The target is a ribosomal L7Ae/L30e/S12e/Gadd45 family protein.

Target sequence: MNKFYNLIGMAKKAGKVSVGYNKCEEAILVNRSSLIITSEELSQNSLKKFKNSCEKHNVKMILNASSEELRRLLGKDKMIKVVSIDNKGFARKLWELWQEDIKCGGDHIDKN

Starting nanobody, numbered sequentially along the chain: EVQLVESGGGLVQAGGSLRLSCVASGIESFDFYQAWYRQPPGNERDWVATIQYSSTYYADSVKGRFTVSRDNAKNTLYLQMNSLEPEDTATYYCWDAFRKIWGQGTLVTVSS

Predicted starting complex, target first:
């Protein structure tokens, strides 16, 4: 899983990450977003809104990413709940890394 | 209130087949990210299979024998279990990652 979060950090350094609800929603609506990553801390109401926006704009979503890892990599004092990957190359590799982790059971509930 | 209800469990001889169902009620759509887990007697809950969008993923122990599928019109998740073995004996649970809810489980017993 460290490769997944490290690649998010690399995408941020390349200027290809939008952070937070408003910036991510804007990125979706203007078709800049290639992938939405939501953390375990995103509220159900916000998650529903992103699901609807992503469906309308054909953007895939990753659910339940670690808020702690996102905060560590993105340098914010507050809990980061949603990020947008605004580059197709980074998004594709992040999606692949996430799917590999699912095959090893990485997104199941035993961590709670 | 949203509820997931599993069914289709029972007693089956080794080599047999069962089809589990998980019906979701109180929701508008059941079309995003669901999984099957199982808890063998006296053990922790283990991941079995995931369906995310149209993609499916399986634990190595069930790959080739189990198939997860979803009928979005019926708000129902399925697990087709073939070539059952005694080690498949467990209570099987449905999980909805979007709403973070579990079903109550259905018991599968595989006898020699």
């Amino acid at each position: 899983m460290n490769k997944f979060y490290n690649l998010i950090g690399m995408a941020k350094k390349a200027g290809k990450v939008s952070v937070g609800y408003n910036k991510c929603e804007e990125a979706i609506l203007v078709n800049r977003s290639s992938l939405i990553i939501t953390s375990e801390e995103l509220s159900q109401n916000s998650l529903k809104k992103f699901k609807n926006s992503c469906e309308k704009h054909n953007v895939k979503m990753i659910l339940n990413a670690s808020s702690e890892e996102l905060r560590r990599l993105l340098g914010k004092d507050k809990m980061i709940k949603v990020v947008s990957i605004d580059n197709k190359g980074f998004a594709r590799k992040l999606w692949e890394l996430w799917q590999e982790d699912i095959k090893c059971g990485g997104d199941h509930i035993d961590k709670n | 209130e949203v509820q997931l209800v599993e069914s289709g469990g029972g007693l089956v001889q080794a080599g047999g087949s069962l089809r589990l169902s998980c019906v979701a009620s109180g929701i508008e759509s059941f079309d995003f990210y669901q999984a099957w887990y199982r808890q063998p007697p006296g053990n922790e809950r283990d991941w079995v299979a995931t369906i995310q969008y149209s993609s499916t993923y399986y634990a190595d122990s069930v790959k080739g024998r189990f198939t997860v599928s979803r009928d979005n019109a019926k708000n129902t998740l399925y697990l087709q279990m073939n070539s059952l073995e005694p080690e498949d004996t467990a209570t099987y649970y449905c999980w909805d990652a979007f709403r973070k809810i579990w079903g109550q489980g259905t018991l599968v017993t595989v006898s020699s």

All structures and outcomes described here are computed predictions, and no binding has been measured.

## Variant 1: position 100

Changing lysine 100 to arginine in the binder's CDR3 gives a variant that ranks better than the starting design. Lys100 hydrogen-bonds to the backbone of target Glu40 and rests against Asn64. Arg100 keeps both contacts and adds hydrogen bonds to target Asn64 and the Leu42 backbone, probably because its guanidinium group can donate in several directions. Binder Tyr33 also engages target Met61. This variant becomes the current lead.

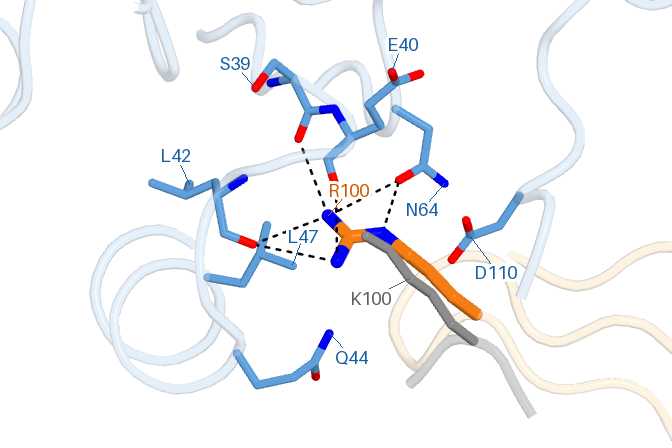
Lysine 100 to arginine, with the old side chain in gray, the new one in orange and target residues, including Glu40, Leu42 and Asn64, in blue. Only one of the repeated predictions is pictured each time, with dashes for its possible hydrogen bonds; some don't hold up in repeat predictions, and the text doesn't count them.

## Variant 2: position 97

The edit of alanine 97 to glutamate, also in CDR3, ranks worse than the current lead. Glu97 retains the backbone hydrogen bond to target Asn64 and adds contact with Leu63, but the binder sits differently on the target. The carboxylate finds no polar partner, which may make it costly in this setting. Alanine stays.

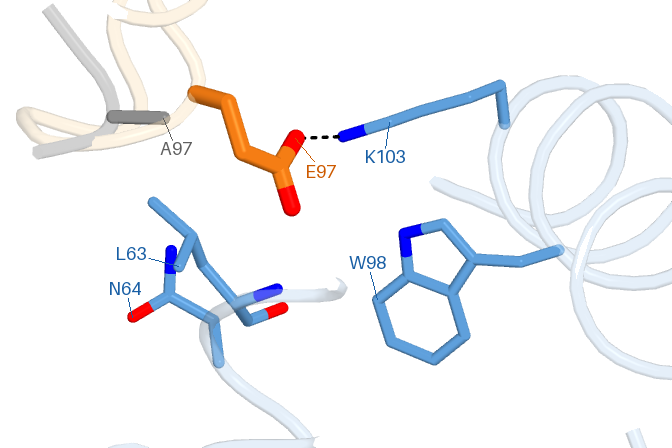
Alanine 97 to glutamate, beside target Leu63 and Asn64.

## Variant 3: position 99

With arginine 99 changed to asparagine, the design ranks about the same. Either CDR3 residue only grazes target Gln44, suggesting that this side chain contributes little. Contacts lapse between binder Tyr33 and target Met61 and between binder Phe98 and target Leu63, without evident cost. The edit is not kept.

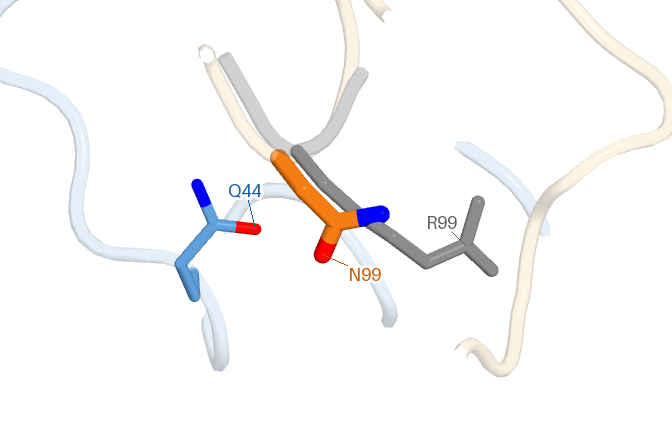
Arginine 99 to asparagine, near target Gln44.

## Variant 4: position 100

Editing arginine 100 to asparagine makes the design rank worse. Asn100 still touches target Asn64 but makes none of arginine's hydrogen bonds, and binder Tyr37 loses contact with target Ile109. The short amide presumably cannot reach the target backbone, and the current lead keeps Arg100.

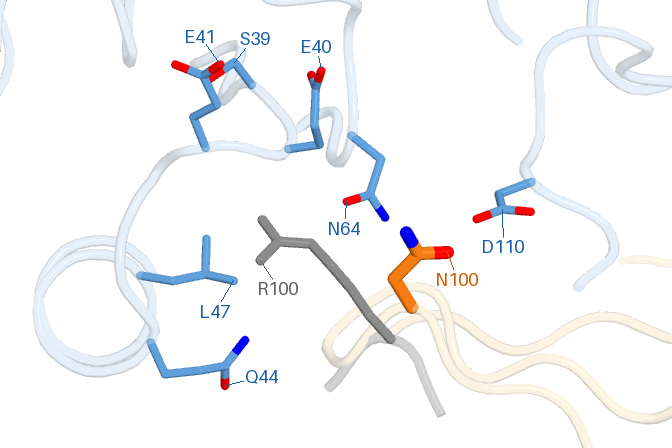
Arginine 100 to asparagine, with target Glu40 and Asn64.

## Variant 5: positions 95, 98 and 100

This variant combines the CDR3 edits tryptophan 95 to histidine, phenylalanine 98 to tryptophan and arginine 100 to tyrosine, and it ranks far worse. In the current lead, binder Trp95 only brushes target Asn64, Phe98 lies among target Leu47, Lys48, Lys51 and Leu63, and Arg100 supplies hydrogen bonds. The variant cannot be placed reliably on the target and is discarded. A bulkier ring at 98 might crowd its site, but no edit can be singled out.

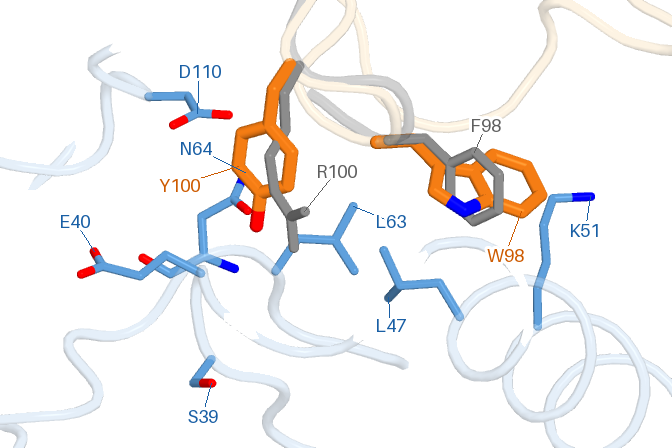
Phenylalanine 98 to tryptophan and arginine 100 to tyrosine, laid onto the earlier design's pose near target Leu47, Lys51 and Asn64.

## Variant 6: position 53

In CDR2, tyrosine 53 to aspartate ranks worse and is dropped. Tyr53 lies against target Lys60 and Trp95 and hydrogen-bonds to the Met61 backbone, whereas Asp53 makes no lasting contact. Binder Gln52 picks up a bond to that backbone, but Tyr33 loses its own. A small, charged side chain seems a poor replacement for a ring that covers nonpolar surface.

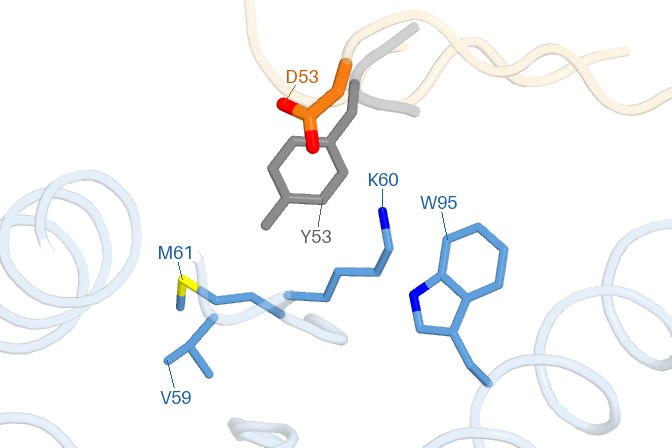
Tyrosine 53 to aspartate, with target Lys60, Met61 and Trp95.

## Variant 7: positions 52 and 98

Together, glutamine 52 to tyrosine in CDR2 and phenylalanine 98 to tyrosine in CDR3 rank better. Gln52 hydrogen-bonds to target Gln99; in a shifted pose, Tyr52 instead takes over Tyr53's contacts with target Lys60, Trp95 and the Met61 backbone, while Tyr53 moves against target Glu55. Tyr98 keeps the backbone hydrogen bond to target Gln44 and the contacts with Leu47 and Lys51, though not Lys48 or Leu63.

Binder Tyr33 now bonds to target Trp98 instead of Met61, and binder Asp31 loses its salt bridge to target Lys51. Broader aromatic coverage by CDR2 may explain the gain, although neither edit is tested alone. Both enter the current lead.

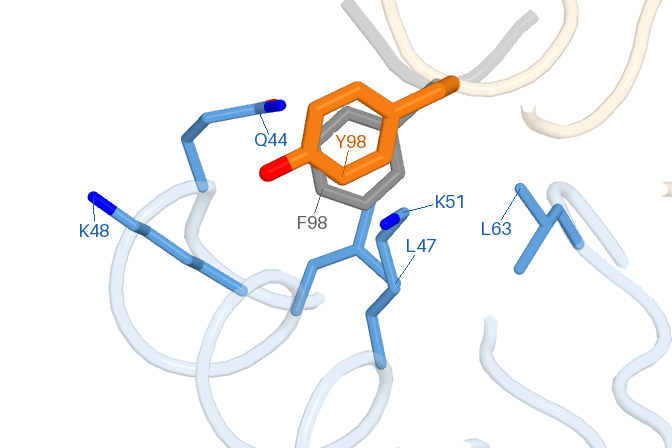
Phenylalanine 98 to tyrosine, among target Gln44, Leu47 and Lys51.

## Variant 8: positions 32 and 50

Pairing phenylalanine 32 to tyrosine in CDR1 with threonine 50 to isoleucine in CDR2 yields a design that ranks far worse. Phe32 sits against target Lys51 and Leu63, while Thr50 scarcely reaches target Gln99. No dependable pose emerges for the variant, so a buried hydroxyl at 32 or crowding at 50 remains conjecture. Neither edit is kept.

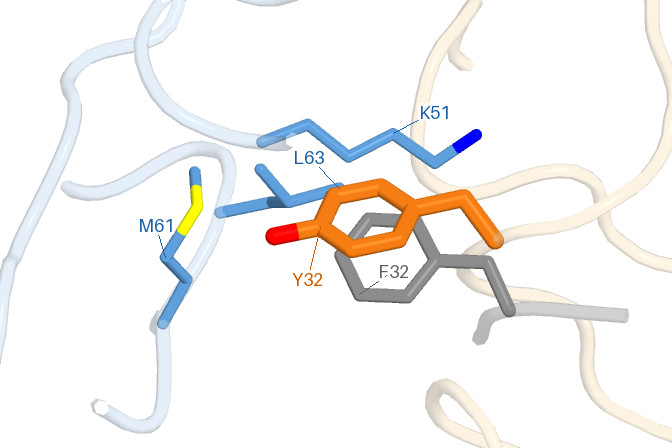
Phenylalanine 32 to tyrosine, beside target Lys51, Met61 and Leu63.

## Variant 9: positions 33 and 52

The variant carrying tyrosine 33 to leucine in CDR1 and tyrosine 52 to phenylalanine ranks far worse. In the current lead, Tyr33 touches target Leu63 and hydrogen-bonds to Trp98, and Tyr52 bonds to the backbone of target Met61. Each edit removes a hydroxyl, and leucine also gives up the ring. These losses may matter, but the new pose is too uncertain to tell. Both tyrosines stay.

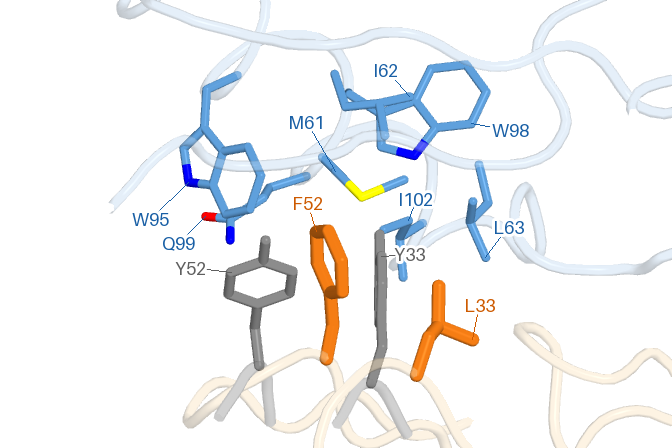
Tyrosine 33 to leucine and tyrosine 52 to phenylalanine, with target Met61, Leu63, Trp95 and Trp98.

## Variant 10: positions 32, 33 and 57

When phenylalanine 32 to tryptophan, tyrosine 33 to leucine and tyrosine 57 to aspartate are combined, the design ranks far worse. Phe32 and Tyr33 both cover target Leu63, and Tyr57 in CDR2 engages target Trp95 and Gln99. Reshaping neighboring CDR1 rings could spoil their fit, but without a trustworthy pose the cause is unresolved. The current lead stands.

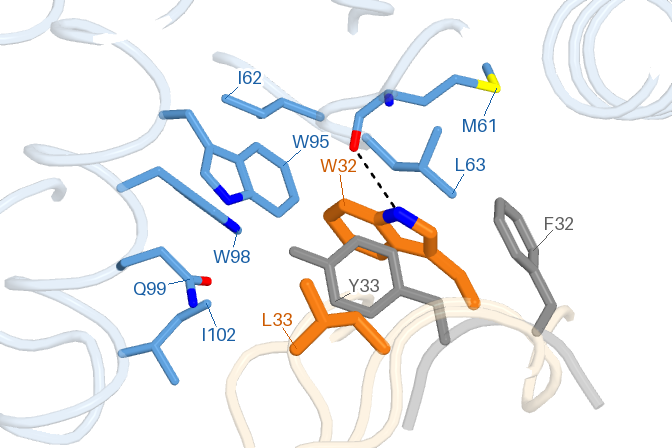
Phenylalanine 32 to tryptophan and tyrosine 33 to leucine, near target Met61, Leu63 and Trp98.

## Variant 11: positions 32, 50 and 57

Phenylalanine 32 to valine, threonine 50 to arginine and tyrosine 57 to serine jointly rank far worse. The edits remove rings that meet target Lys51, Leu63 and Trp95, and introduce a long, charged side chain near target Gln99. The binder again has no reliable placement, and the edits are set aside. Every variant replacing Phe32 fares badly, which hints at a snug site, though other edits always accompany the change.

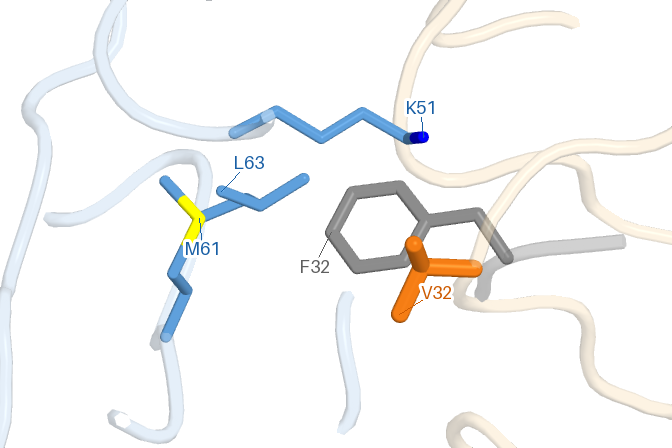
Phenylalanine 32 to valine, laid onto the earlier design's pose beside target Lys51, Met61 and Leu63.

## Variant 12: positions 55, 57 and 97

A set of acidic edits, serine 55 to glutamate and tyrosine 57 to aspartate in CDR2 with alanine 97 to glutamate, ranks better. Where Ser55 has no stable partner, binder Glu55 forms a salt bridge with target Lys60. Asp57 trades the tyrosine's contacts for a salt bridge with target Lys103. Glu97 keeps alanine's contacts and adds hydrogen bonds to target Asn64 and His108. The pose shifts, and binder Asp31 regains target Lys51.

Glu97 ranks worse when introduced alone into an earlier lead, so its value probably depends on a setting that offers it polar partners. Pairing acids with the target's lysines plausibly helps, but the credit belongs to the set, which passes into the current lead.

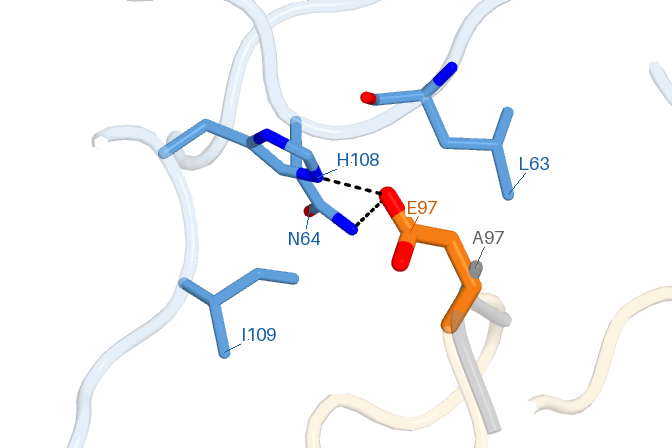
Alanine 97 to glutamate, with target Leu63, Asn64 and His108.

## Variant 13: positions 30, 97 and 100

Combining phenylalanine 30 to leucine with the reversions glutamate 97 to alanine and arginine 100 to lysine ranks far worse. Neither residue at CDR1 position 30 holds a target contact. Ala97 loses the side-chain bonds to target Asn64 and His108, and Lys100 bonds to the backbone of target Glu40 instead of to Asn64. The salt bridges of binder Asp31 and Asp57 also disappear. A thinner polar network is a likely cause, and none of the edits is retained.

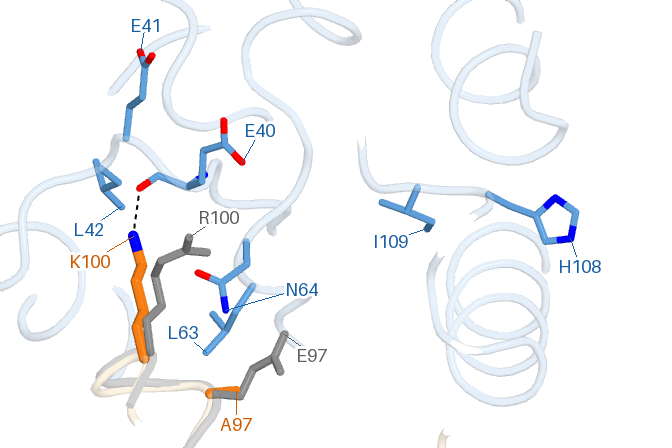
Glutamate 97 to alanine and arginine 100 to lysine, near target Glu40, Asn64 and His108.

## Variant 14: position 100

Made alone, arginine 100 to tyrosine ranks better. Arg100 contacts target Glu40 and Asn64, whereas Tyr100 lies against Asn64 and Asp110 and hydrogen-bonds to the backbone of His108 and Asp110. A rigid ring tipped with a hydroxyl appears well suited to this loop near the target's C-terminus. Binder Phe32 also regains contact with target Met61. The same edit occurs in variant 5, whose result therefore probably reflects its companion edits or the earlier background. Tyr100 joins the current lead.

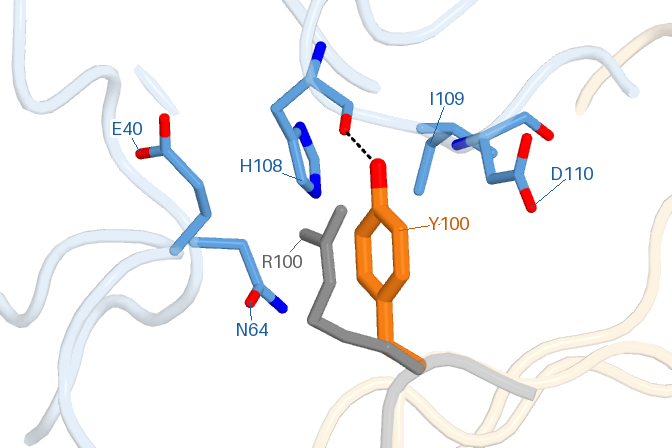
Arginine 100 to tyrosine, beside target Asn64, His108 and Asp110.

## Variant 15: position 31

Changing aspartate 31 to glutamine in CDR1 leaves the design ranking far worse. Asp31 forms a salt bridge with target Lys51 but also sits near the like charge of target Glu55. Gln31 removes both charge interactions and merely rests against Lys51. Elsewhere, binder Tyr33 moves from target Leu63 to Trp98 and Ile102. In this pose the salt bridge seems to outweigh the repulsion, perhaps by holding CDR1 in register. Asp31 stays.

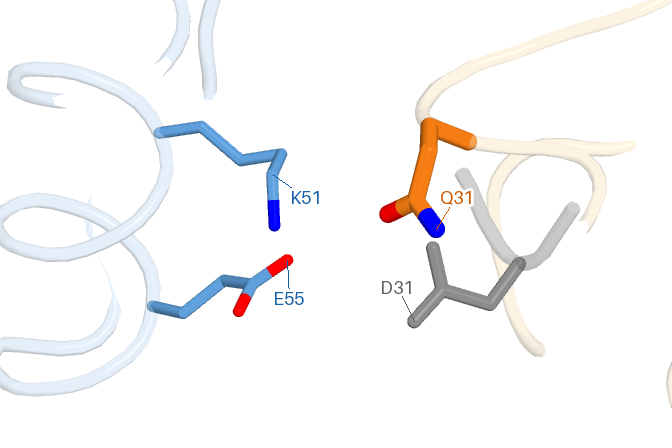
Aspartate 31 to glutamine, with target Lys51 and Glu55.

## Variant 16: positions 31, 97 and 98

With aspartate 31 to tyrosine, glutamate 97 to asparagine and tyrosine 98 to phenylalanine, the variant ranks far worse. Tyr31 only skims target Lys51, with no salt bridge, and Asn97 lacks the side-chain bonds to target Asn64 and His108. Phe98 keeps target Leu47 and Leu63 but loses Gln44 and Lys51. Given variant 15, losing Asp31 may account for much of the decline, though all of these losses could contribute. The current lead is unchanged.

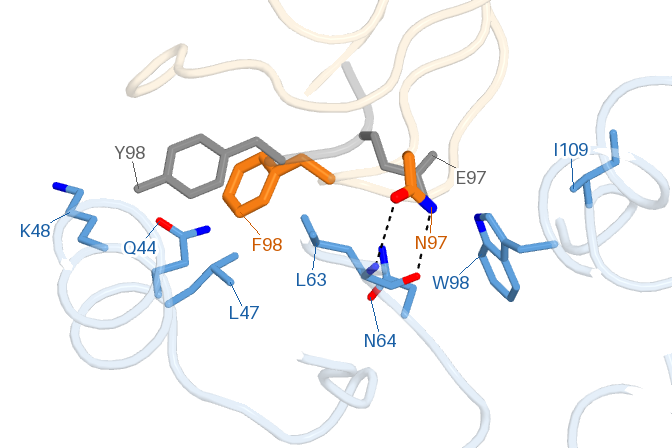
Glutamate 97 to asparagine and tyrosine 98 to phenylalanine, among target Gln44, Leu47, Leu63 and Asn64.

## Variant 17: positions 52 and 98

The pair tyrosine 52 to alanine and tyrosine 98 to histidine ranks far worse and is not adopted. Ala52 still touches target Trp95 but loses Lys60 and the Met61 backbone. His98 retains target Leu47 and Leu63 without Gln44 or Lys51, and the salt bridge from binder Glu28 to target Lys48 breaks. The smaller side chains probably underfill their sites, although their effects cannot be separated.

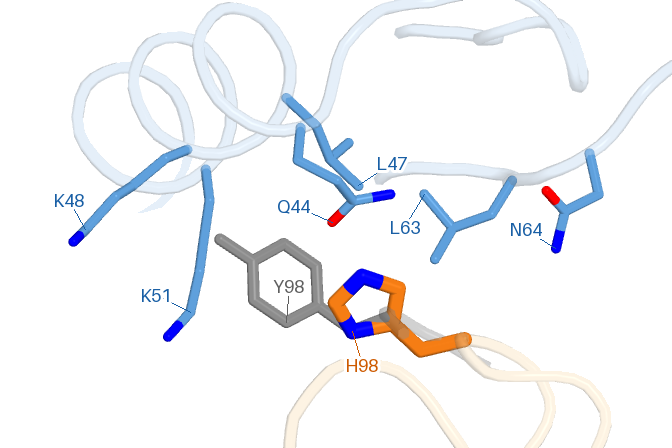
Tyrosine 98 to histidine, near target Gln44, Leu47, Lys51 and Leu63.

## Variant 18: positions 33 and 97

Editing tyrosine 33 to valine and glutamate 97 to arginine produces a design that ranks far worse. Both original residues lie against target Leu63, and Glu97 also bonds to target Asn64 and His108. Valine offers less surface, while arginine adds bulk and reverses the charge. Either could disrupt the interface, but the pose is too uncertain to say, and both edits are discarded.

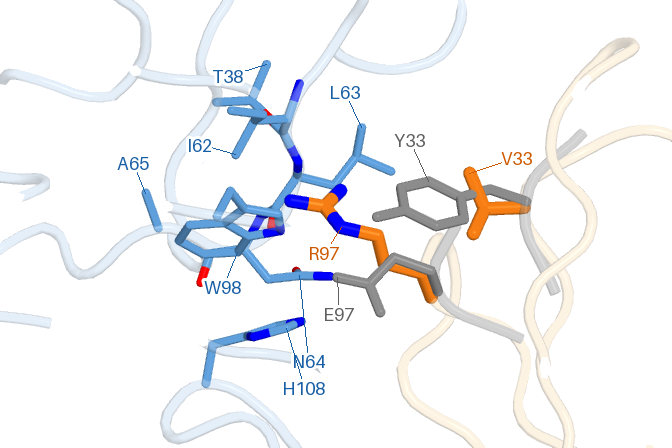
Tyrosine 33 to valine and glutamate 97 to arginine, laid onto the earlier design's pose near target Leu63, Asn64 and His108.

## What the predictions favor

The best design is variant 14, which ranks far better than the start and has a confidently predicted interface. It differs from the starting nanobody by Tyr52, Glu55, Asp57, Glu97, Tyr98 and Tyr100.

Final sequence: EVQLVESGGGLVQAGGSLRLSCVASGIESFDFYQAWYRQPPGNERDWVATIYYSETDYADSVKGRFTVSRDNAKNTLYLQMNSLEPEDTATYYCWDEYRYIWGQGTLVTVSS

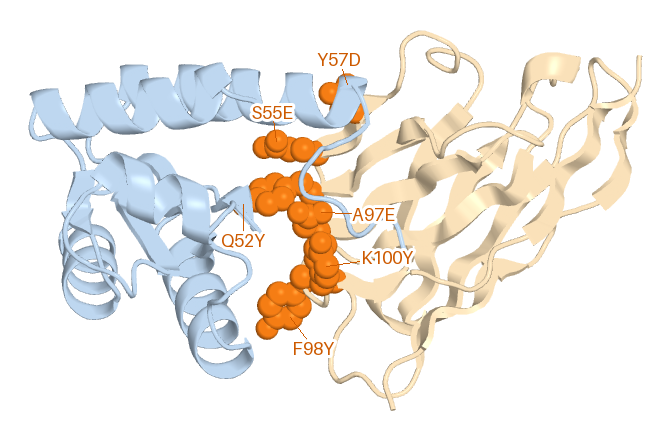
The final complex, with the target in pale blue, the binder in pale orange and side chains that differ from the start as orange spheres.

The predictions favor an aromatic center over the target strand bearing Met61 and Leu63 and its neighboring helices. Binder Phe32 and Tyr33 cover the strand, Tyr52 bonds to its backbone, Tyr53 meets target Glu55, and Tyr98 lies against target Leu47 and Lys51. Toward the target's C-terminal loop, they favor side chains that both make close contact and hydrogen-bond: tyrosine at 100 and, when it can reach target Asn64 and His108, glutamate at 97. The binder's framework residues Tyr37, Trp47 and Trp102 extend the aromatic surface.

Around this center, the preferred design pairs acids with target lysines: Asp31 with Lys51, Glu28 with Lys48, and binder Glu55 with Lys60. Asp31 has the clearest support, since it is tested alone, whereas the bridge from Asp57 to target Lys103 is not evident in the final interface. The predictions argue against neutralizing Asp31 and against short polar residues at binder positions 53 and 100. Less certainly, because the evidence comes from combined edits, they also disfavor replacing Phe32 or Tyr33 and shrinking the tyrosines at 52 and 98.